Peptidyl-tRNA hydrolase and a nanobody: a residue-by-residue account

A tyrosine at the end of a helix gives this site its character: it is broad and aromatic, with acidic residues on one side and a greasy strand on the other. It belongs to peptidyl-tRNA hydrolase, the enzyme that frees tRNA from stranded peptidyl-tRNA. The binder is a nanobody, and both chains are numbered sequentially from their first residue.

Target sequence: MKQVIAARTDIGMGQGKLAAQVAHASLNAYEYTDDRAVRRWKDEGQTKVVVKVGSERELYERSEEAKRAGLPTGLISDAGRTQLEPGTPTALAIGPAPDADVDQITGDLSLF
Starting nanobody: EVQLVESGGGLVQPGGSLRLSCAASGFRSSPYYGAWFRQAPGKEREGVSGINTGSGDTYYADSVKGRFTISSDNAKNTVYLQMNSLRPEDTAVYYCARIFLNNYGFLYPIFYNYWGKGTLVTVSS

Structure prediction before any mutation:
């Protein structure tokens, strides 16, 4: 069981903001994860891996791919910039889920 | 398992009223941001209304302000949308969704992971 968090490298987030966005993404995906998967993930130490993505488009594409695969997801926006327009996506968490399932979506992405 | 179930849709004449309900089960946290979206044929899903179930703060799209009222019953884990003075333009499938309060994308459908099946609202003579 693991959770993989994809974080953008193209928008110049400071270290503190990046860390907070990764944390928000992790918790968001957790809220959508069923209790059995959460218990297994917790029993295994709540493994998390942070990886890089280079664009907003790639975050959206990976998010939709993970949703189609039935995986827990947490796509995080920066603070709402406008009420009727999409906020800037900053990070995407996938899982917790079995390692092989998460790797199908994120296995080609580089570690941060 | 997490579920969102909408109910209360139907056929109503212009000027009529409907009350939609969104019952949630299997979610692990409260409070949350509960939202209603709608999708007319051939159009994108658009935000209608939302409520922060902790603070009680509400949001309404301009097209529904003064006609629609969102509310929550935290004990029943249910969010309601009271729709008054309905117009043909309100005809759509209405979906409920919820998002964790720490996610600032709560106005945008792309950030939501779980949707109910929707409930059809038809406003016609």
């Amino acid at each position: 069981m693991k959770q993989v968090i994809a974080a953008r490298t193209d928008i110049g987030m400071g270290q503190g903001k990046l860390a907070a966005q990764v944390a928000h993404a992790s918790l968001n995906a957790y809220e959508y994860t069923d209790d059995r998967a959460v218990r297994r993930w917790k029993d295994e130490g709540q493994t998390k891996v942070v990886v890089k993505v280079g664009s907003e488009r790639e975050l959206y594409e990976r998010s939709e791919e993970a949703k189609r695969a039935g995986l827990p997801t947490g796509l995080i926006s920066d603070a709402g910039r406008t009420q009727l327009e999409p906020g800037t996506p900053t990070a995407l968490a996938i899982g917790p889920a079995p390692d092989a399932d998460v790797d199908q979506i994120t296995g080609d992405l580089s570690l941060f | 398992e997490v579920q969102l179930v909408e109910s209360g849709g139907g056929l109503v004449q212009p000027g009529g009223s409907l009350r939609l309900s969104c019952a949630a089960s299997g979610f692990r946290s409260s409070p949350y941001y509960g939202a209603w979206f709608r999708q007319a044929p051939g159009k994108e899903r658009e935000g209608v209304s939302g409520i922060n179930t902790g603070s009680g703060d509400t949001y309404y799209a301009d097209s529904v302000k003064g006609r629609f009222t969102i509310s929550s019953d935290n004990a029943k884990n249910t969010v309601y949308l009271q729709m008054n003075s309905l117009r043909p333009e309100d005809t759509a499938v209405y979906y409920c969704a919820r998002i964790f309060l720490n996610n600032y994308g709560f106005l945008y459908p792309i950030f939501y992971n779980y949707w109910g099946k929707g409930t059809l609202v038809t406003v016609s003579s």

The tyrosine is Y32 of the target. In the starting model, binder residues F27, N113 and Y114 packed on it, and the backbone of R98 hydrogen-bonded to it. Nearby, binder R28 formed a salt bridge with target D35. The long third loop (CDR3) ran on across target L75, I76 and S77, then to L84, E85 and P86, while binder I110 sat on Y60 and E64. Every structure here is a computed model, and it was also by computation, not experiment, that each swap was judged to help, hurt or leave binding alone. Each variant was compared with the template, the best design so far.

Scored Y112W. Verdict: a predicted loss, so the starting design remained the template. Y112, in CDR3, had touched the target only through its backbone, which hydrogen-bonded to K67. The W112 variant gave no pose reliable enough to read. The bulkier indole may have disturbed the loop, but the contacts don't settle it.

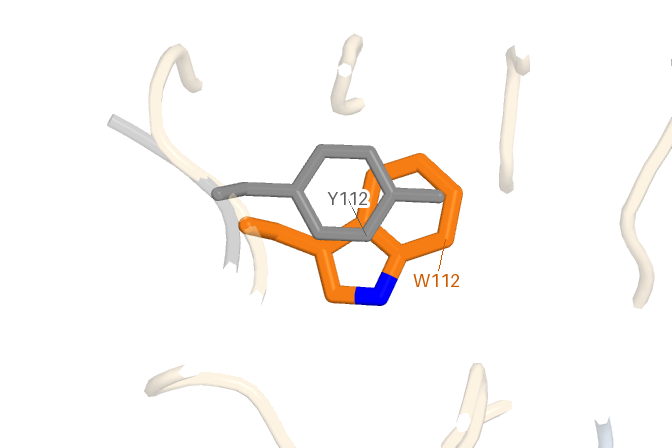
Close-up of Y112W, with the old side chain in gray and the new one in orange; no target residue lies close enough to be drawn. Here and below, any dashes link polar atoms that lie close in one sampled model; the text goes by what most predictions agree on, which may be fewer bonds.

As for Y104G/N113Y, the binder ended up with better predicted binding, and the pair became the new template. In CDR3, Y104 had packed on target D78 and A79, and G104 only grazed its surroundings. N113 had packed on Y32 and T73 and hydrogen-bonded to T73; Y113 packed on Y32, L71, P72 and T73, and its side chain bonded to the backbone of G70. Y108 also gained a bond to the backbone of L84. The larger aromatic ring at 113 probably helped, though the two swaps were not tested apart.

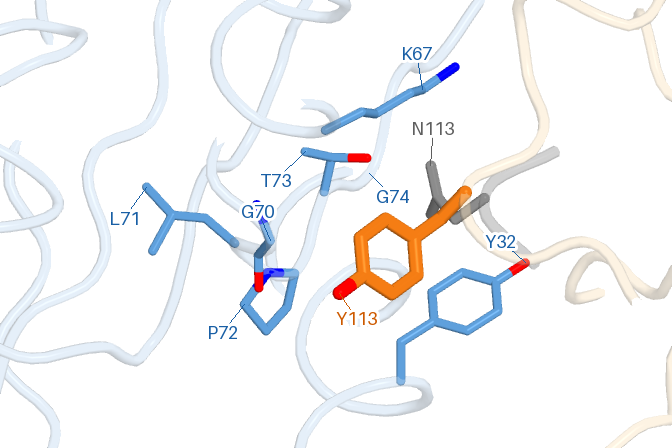
Close-up of N113Y beside target residues Y32, G70, L71, P72 and T73.

When F100L/L107I/Y113D was introduced into the template, predicted binding was greatly weakened, and the variant was dropped. All three sit in CDR3: F100 had packed on E31 and Y32, L107 on L84, and Y113 on the Y32 to T73 surface. No dependable pose came back for the variant. Trading an aromatic ring for a charged, much smaller aspartate at 113 is a likely contributor, but the blame can't be divided.

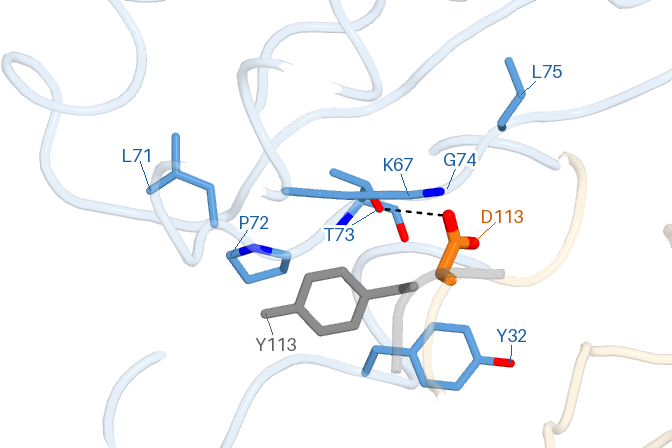
Close-up of Y113D beside target residues Y32, L71, P72 and T73.

Predicted affinity after R98E/N103I stood far below that of the template, which was kept. R98 had met Y32 through its backbone, while the N103 side chain bonded to S77 and to the backbone of L75 and packed on I76. The new contacts could not be modelled with confidence. Reversing the charge at 98, not far from target acids such as E31, may have hurt; the data don't separate it from N103I.

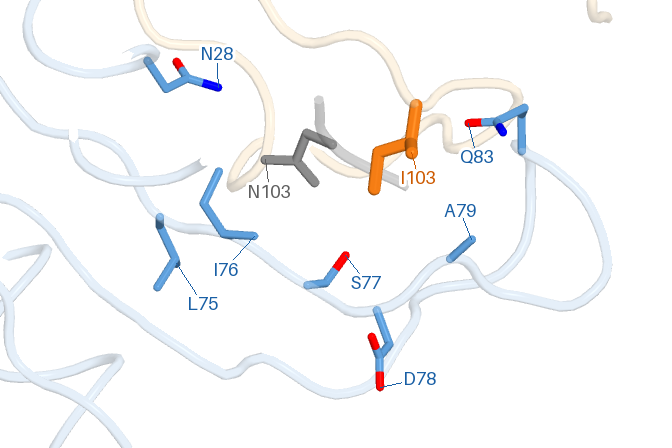
Close-up of N103I, laid onto the earlier design's pose, beside target residues L75, I76 and S77.

With R28K/N102T/F106G engineered into the binder, the target was expected to find it a much looser partner, and the template stood. R28, in CDR1, had bonded to the backbones of Y30, E31 and T33 and paired with D35. N102 had bonded to N28 and to the backbone of H24, and F106 had packed on Q83. The variant's pose was too uncertain to compare. Glycine at 106 removed a whole aromatic side chain, one plausible cause among three.

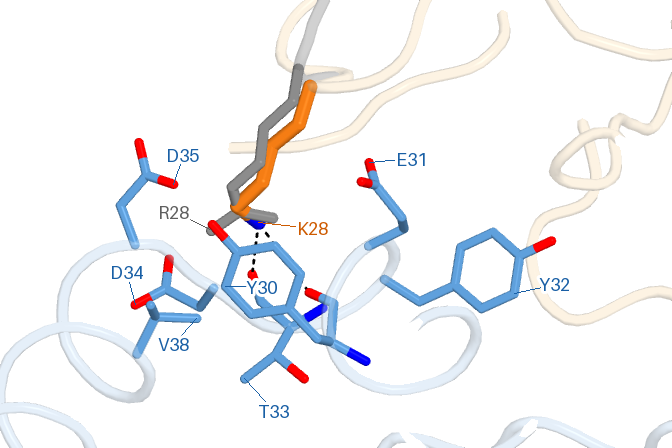
Close-up of R28K beside target residues Y30, E31, T33 and D35.

Predicted affinity for the F111V variant went down sharply, and the swap was not kept. F111, deep in CDR3, had packed on L75 and S77. Where V111 would settle was unclear from the model. Being a single swap, this one isolates the position: valine is still greasy but smaller and not aromatic, so it probably filled the space less well.

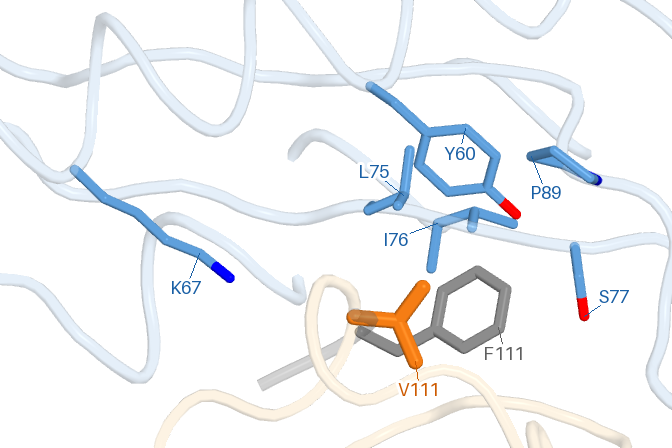
Close-up of F111V beside target residues L75, I76, S77 and P89.

Scored R28N/Y59S. Verdict: a large predicted loss, with the template unchanged. R28 had held D35 and the backbones of Y30, E31 and T33; Y59, in CDR2, had packed on Q83. Neither new residue could be placed with any assurance. Asparagine carries no positive charge to offer the acidic D35, which may be part of the reason, but serine also removed a ring at 59.

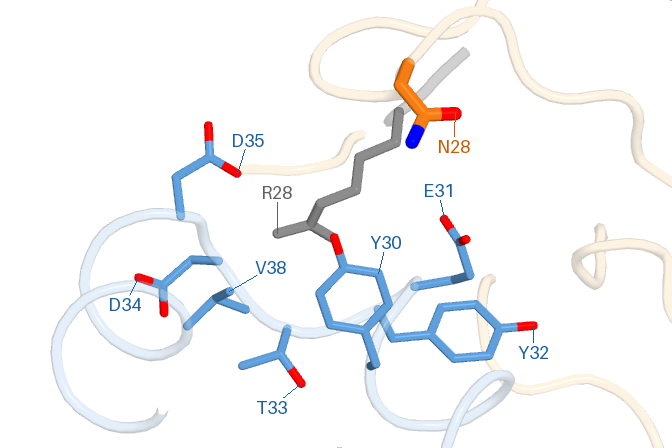
Close-up of R28N, laid onto the earlier design's pose, beside target residues Y30, E31, T33 and D35.

As for R28M/F100L/Y108L, the binder ended up with far worse predicted binding, and the variant was set aside. R28 had its charged and polar contacts around D35, F100 packed on E31 and Y32, and Y108 packed on L84, E85 and P86 while bonding to the backbone of L84. The model offered no firm replacement contacts. All three swaps led to aliphatic or thioether side chains, giving up a charge and two aromatic rings; which mattered most is unknown.

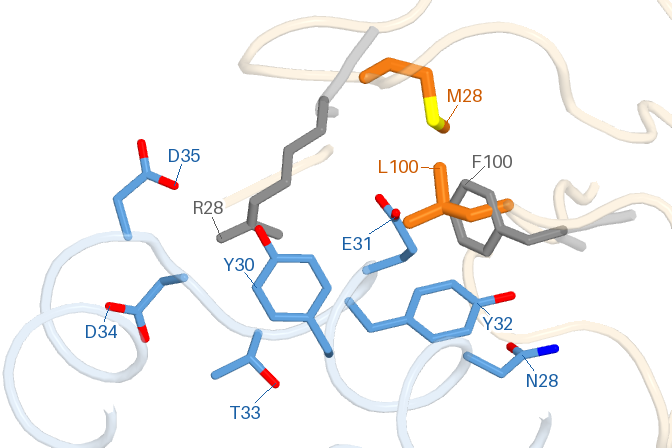
Close-up of R28M and F100L, laid onto the earlier design's pose, beside target residues Y30, E31, Y32 and D35.

When G104L/Y108I/I110D was introduced into the template, predicted binding was weakened, and the template carried on. G104 had made only glancing contacts, Y108 had covered L84 to P86, and I110 had packed on Y60 and E64 while its backbone bonded to K67. The variant's own contacts were not resolved. An aspartate at 110 would put a negative charge near E64, a reasonable suspect, though not an isolated one.

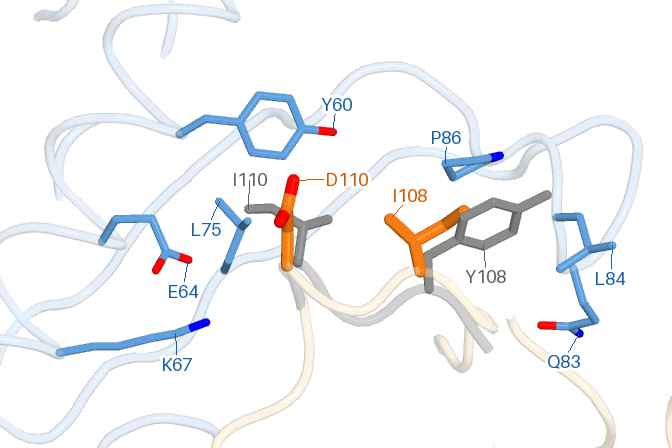
Close-up of Y108I and I110D beside target residues Y60, E64, L84 and P86.

Predicted affinity after N103T stood level with that of the template, so the swap was not carried forward. N103 had bonded to S77 and the backbone of L75, and packed on I76. T103 bonded to S77 through its side chain and to A79 and G80 backbone to backbone. I110 gained packing on L75, while F27 lost Y32 and Y108 lost its bond to L84. Threonine is also small and polar, so one set of hydrogen bonds may simply have replaced another.

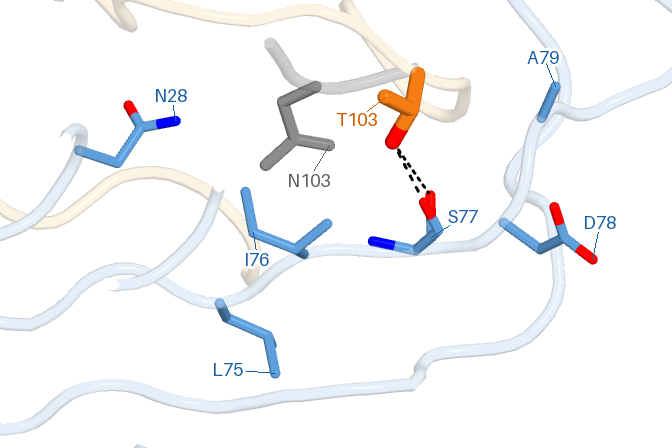
Close-up of N103T beside target residues L75, I76, S77 and A79.

With G105V/Y108F engineered in, the target was expected to find the binder a looser partner, and the template held. The backbone of G105 had bonded to S77; V105 only packed there. F108 kept packing on P86 but no longer on L84 or E85, and without a hydroxyl it could not bond to the backbone of L84. Elsewhere, F27 left Y32 and R28 left Y30, despite small gains by I110, F111 and Y114. Those lost contacts fit the result without showing which swap caused it.

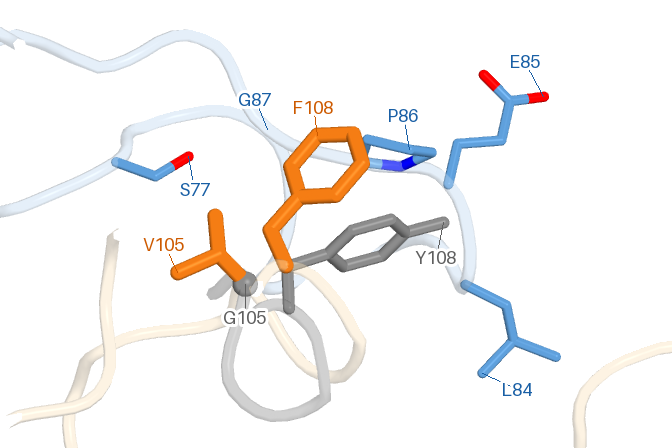
Close-up of G105V and Y108F beside target residues S77, L84, E85 and P86.

Predicted affinity for the Y33E variant went down, and it was rejected. Y33, in CDR1, had only grazed Q83, and E33 found no lasting contact. The change showed up elsewhere: F27 no longer packed on Y32 nor R28 on Y30, and R98 lost its backbone bond to Y32, while F100 and L101 gained backbone bonds to Y32 and N28. Swapping a ring for a charge with no partner may have unsettled the surrounding loops.

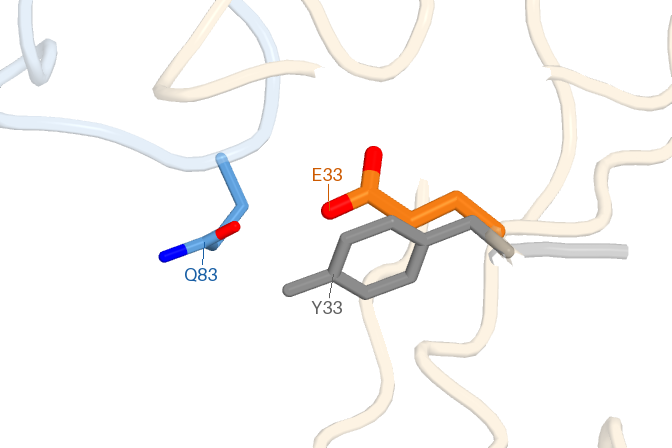
Close-up of Y33E beside target residue Q83.

Scored I99N/L107G/Y113L. Verdict: a large predicted loss, and the template survived. I99 had brushed N28 and Y32, L107 had packed on L84, and Y113 had covered Y32, L71, P72 and T73 while bonding to the backbone of G70. The new arrangement could not be read. Leucine at 113 is greasy but has neither ring nor hydroxyl, which may have counted, alongside the two other losses of greasy bulk.

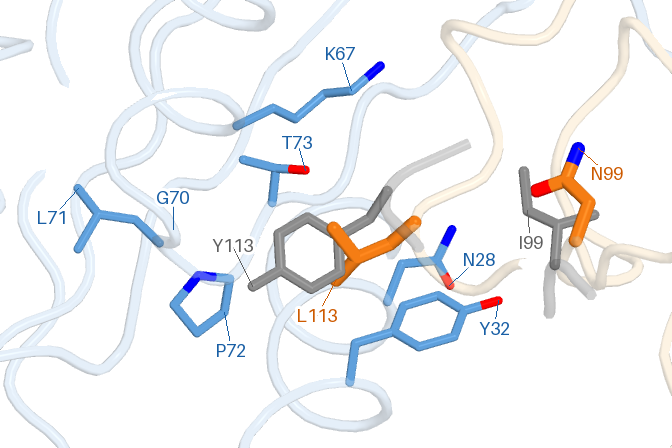
Close-up of I99N and Y113L beside target residues N28, Y32, G70, L71 and P72.

As for G105Q, the binder ended up with worse predicted binding, and the template was retained. This was a single swap. The backbone bond from G105 to S77 disappeared, and the longer Q105 side chain bonded to the backbone of G87 instead. The new bond evidently didn't compensate in the model, perhaps because a bulky side chain was poorly accommodated there.

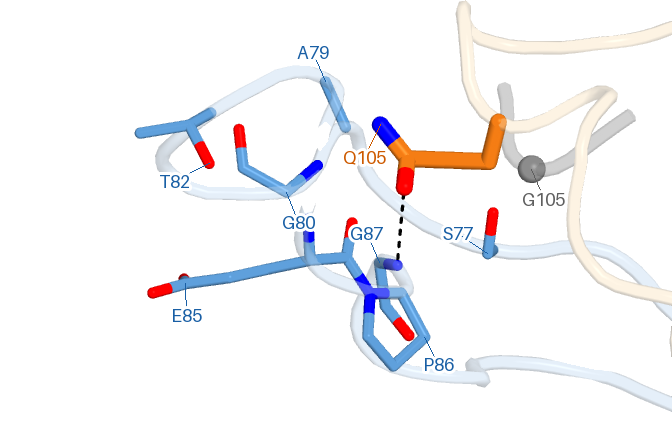
Close-up of G105Q beside target residues S77, G80, P86 and G87.

When R28K/F100P/G104W was introduced into the template, predicted binding was greatly improved, and all three swaps were carried forward. K28 lost the salt bridge with D35 but packed on Y30 and bonded to E31 through its backbone. P100 packed on N28 instead of E31 and Y32. W104, where glycine had offered almost nothing, packed on D78, A79 and Q83. F27 gained E31 and F106 gained L84, while Y108 lost its bond to L84. The large new aromatic surface at 104 is the likeliest help, but the three were not separated.

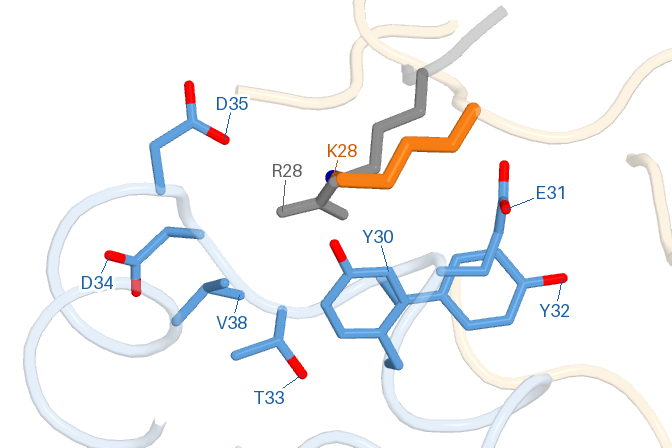
Close-up of R28K beside target residues Y30, E31, T33 and D35.

Predicted affinity after N103I stood above that of the template, and the swap was kept. N103 had bonded to the backbones of L75 and S77 and packed on I76; I103 merely skimmed that area. Gains came from neighbors: K28 packed on E31, W104 on G80 and Y113 on G70. Isoleucine has no polar side-chain group left needing a partner, which may have helped, but its own contacts don't explain the gain.

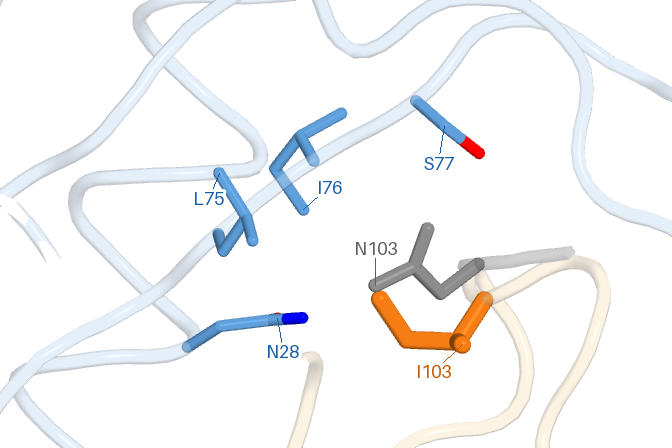
Close-up of N103I beside target residues N28, L75, I76 and S77.

That variant was the best design overall, predicted to bind far better than the starting nanobody. It carried R28K, F100P, N103I, Y104W and N113Y.

Final nanobody: EVQLVESGGGLVQPGGSLRLSCAASGFKSSPYYGAWFRQAPGKEREGVSGINTGSGDTYYADSVKGRFTISSDNAKNTVYLQMNSLRPEDTAVYYCARIPLNIWGFLYPIFYYYWGKGTLVTVSS

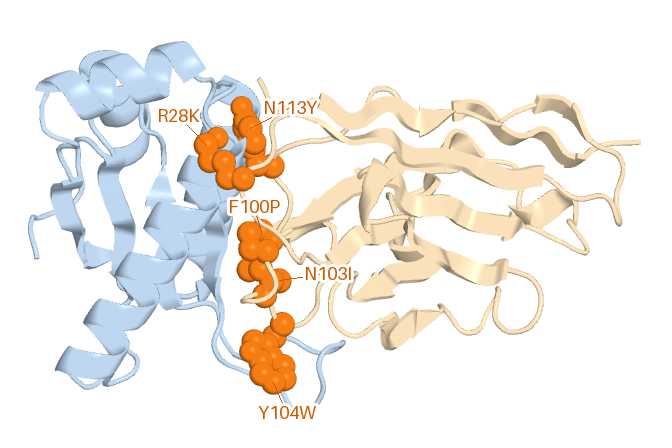
The whole final complex, target in pale blue and binder in pale orange, with the side chains that differ from the start as orange spheres.

For this target, the predictions favor aromatic side chains at several CDR3 positions. F111, against L75, S77 and P86, is the clearest case, since valine alone was costly. At 113 they favor tyrosine, which lies over Y32 and G70 to P72; aspartate and leucine both fared badly there, though in company. At 104, tryptophan came with a large gain and leucine with a loss, again in combinations. Y108 is best left alone: leucine, isoleucine and phenylalanine all appeared in losing variants.

Position 105 favors glycine, as glutamine alone lowered predicted binding. Position 103 tolerates threonine and, in the final setting, prefers isoleucine. The earlier failure of isoleucine came with R98E, so it doesn't condemn the residue. At 28, near E31 and D35, a positive charge looks the safer choice: lysine was part of the best design, while asparagine and methionine appeared only in losses. Proline at 100 was accepted, whereas leucine was never seen in a winning combination.

Avoid an acid at 33, and be wary of one at 98, 110 or 113, where the evidence is mixed with other swaps. Leave Y112 as it is: only its backbone met the target, yet tryptophan was still predicted to weaken binding.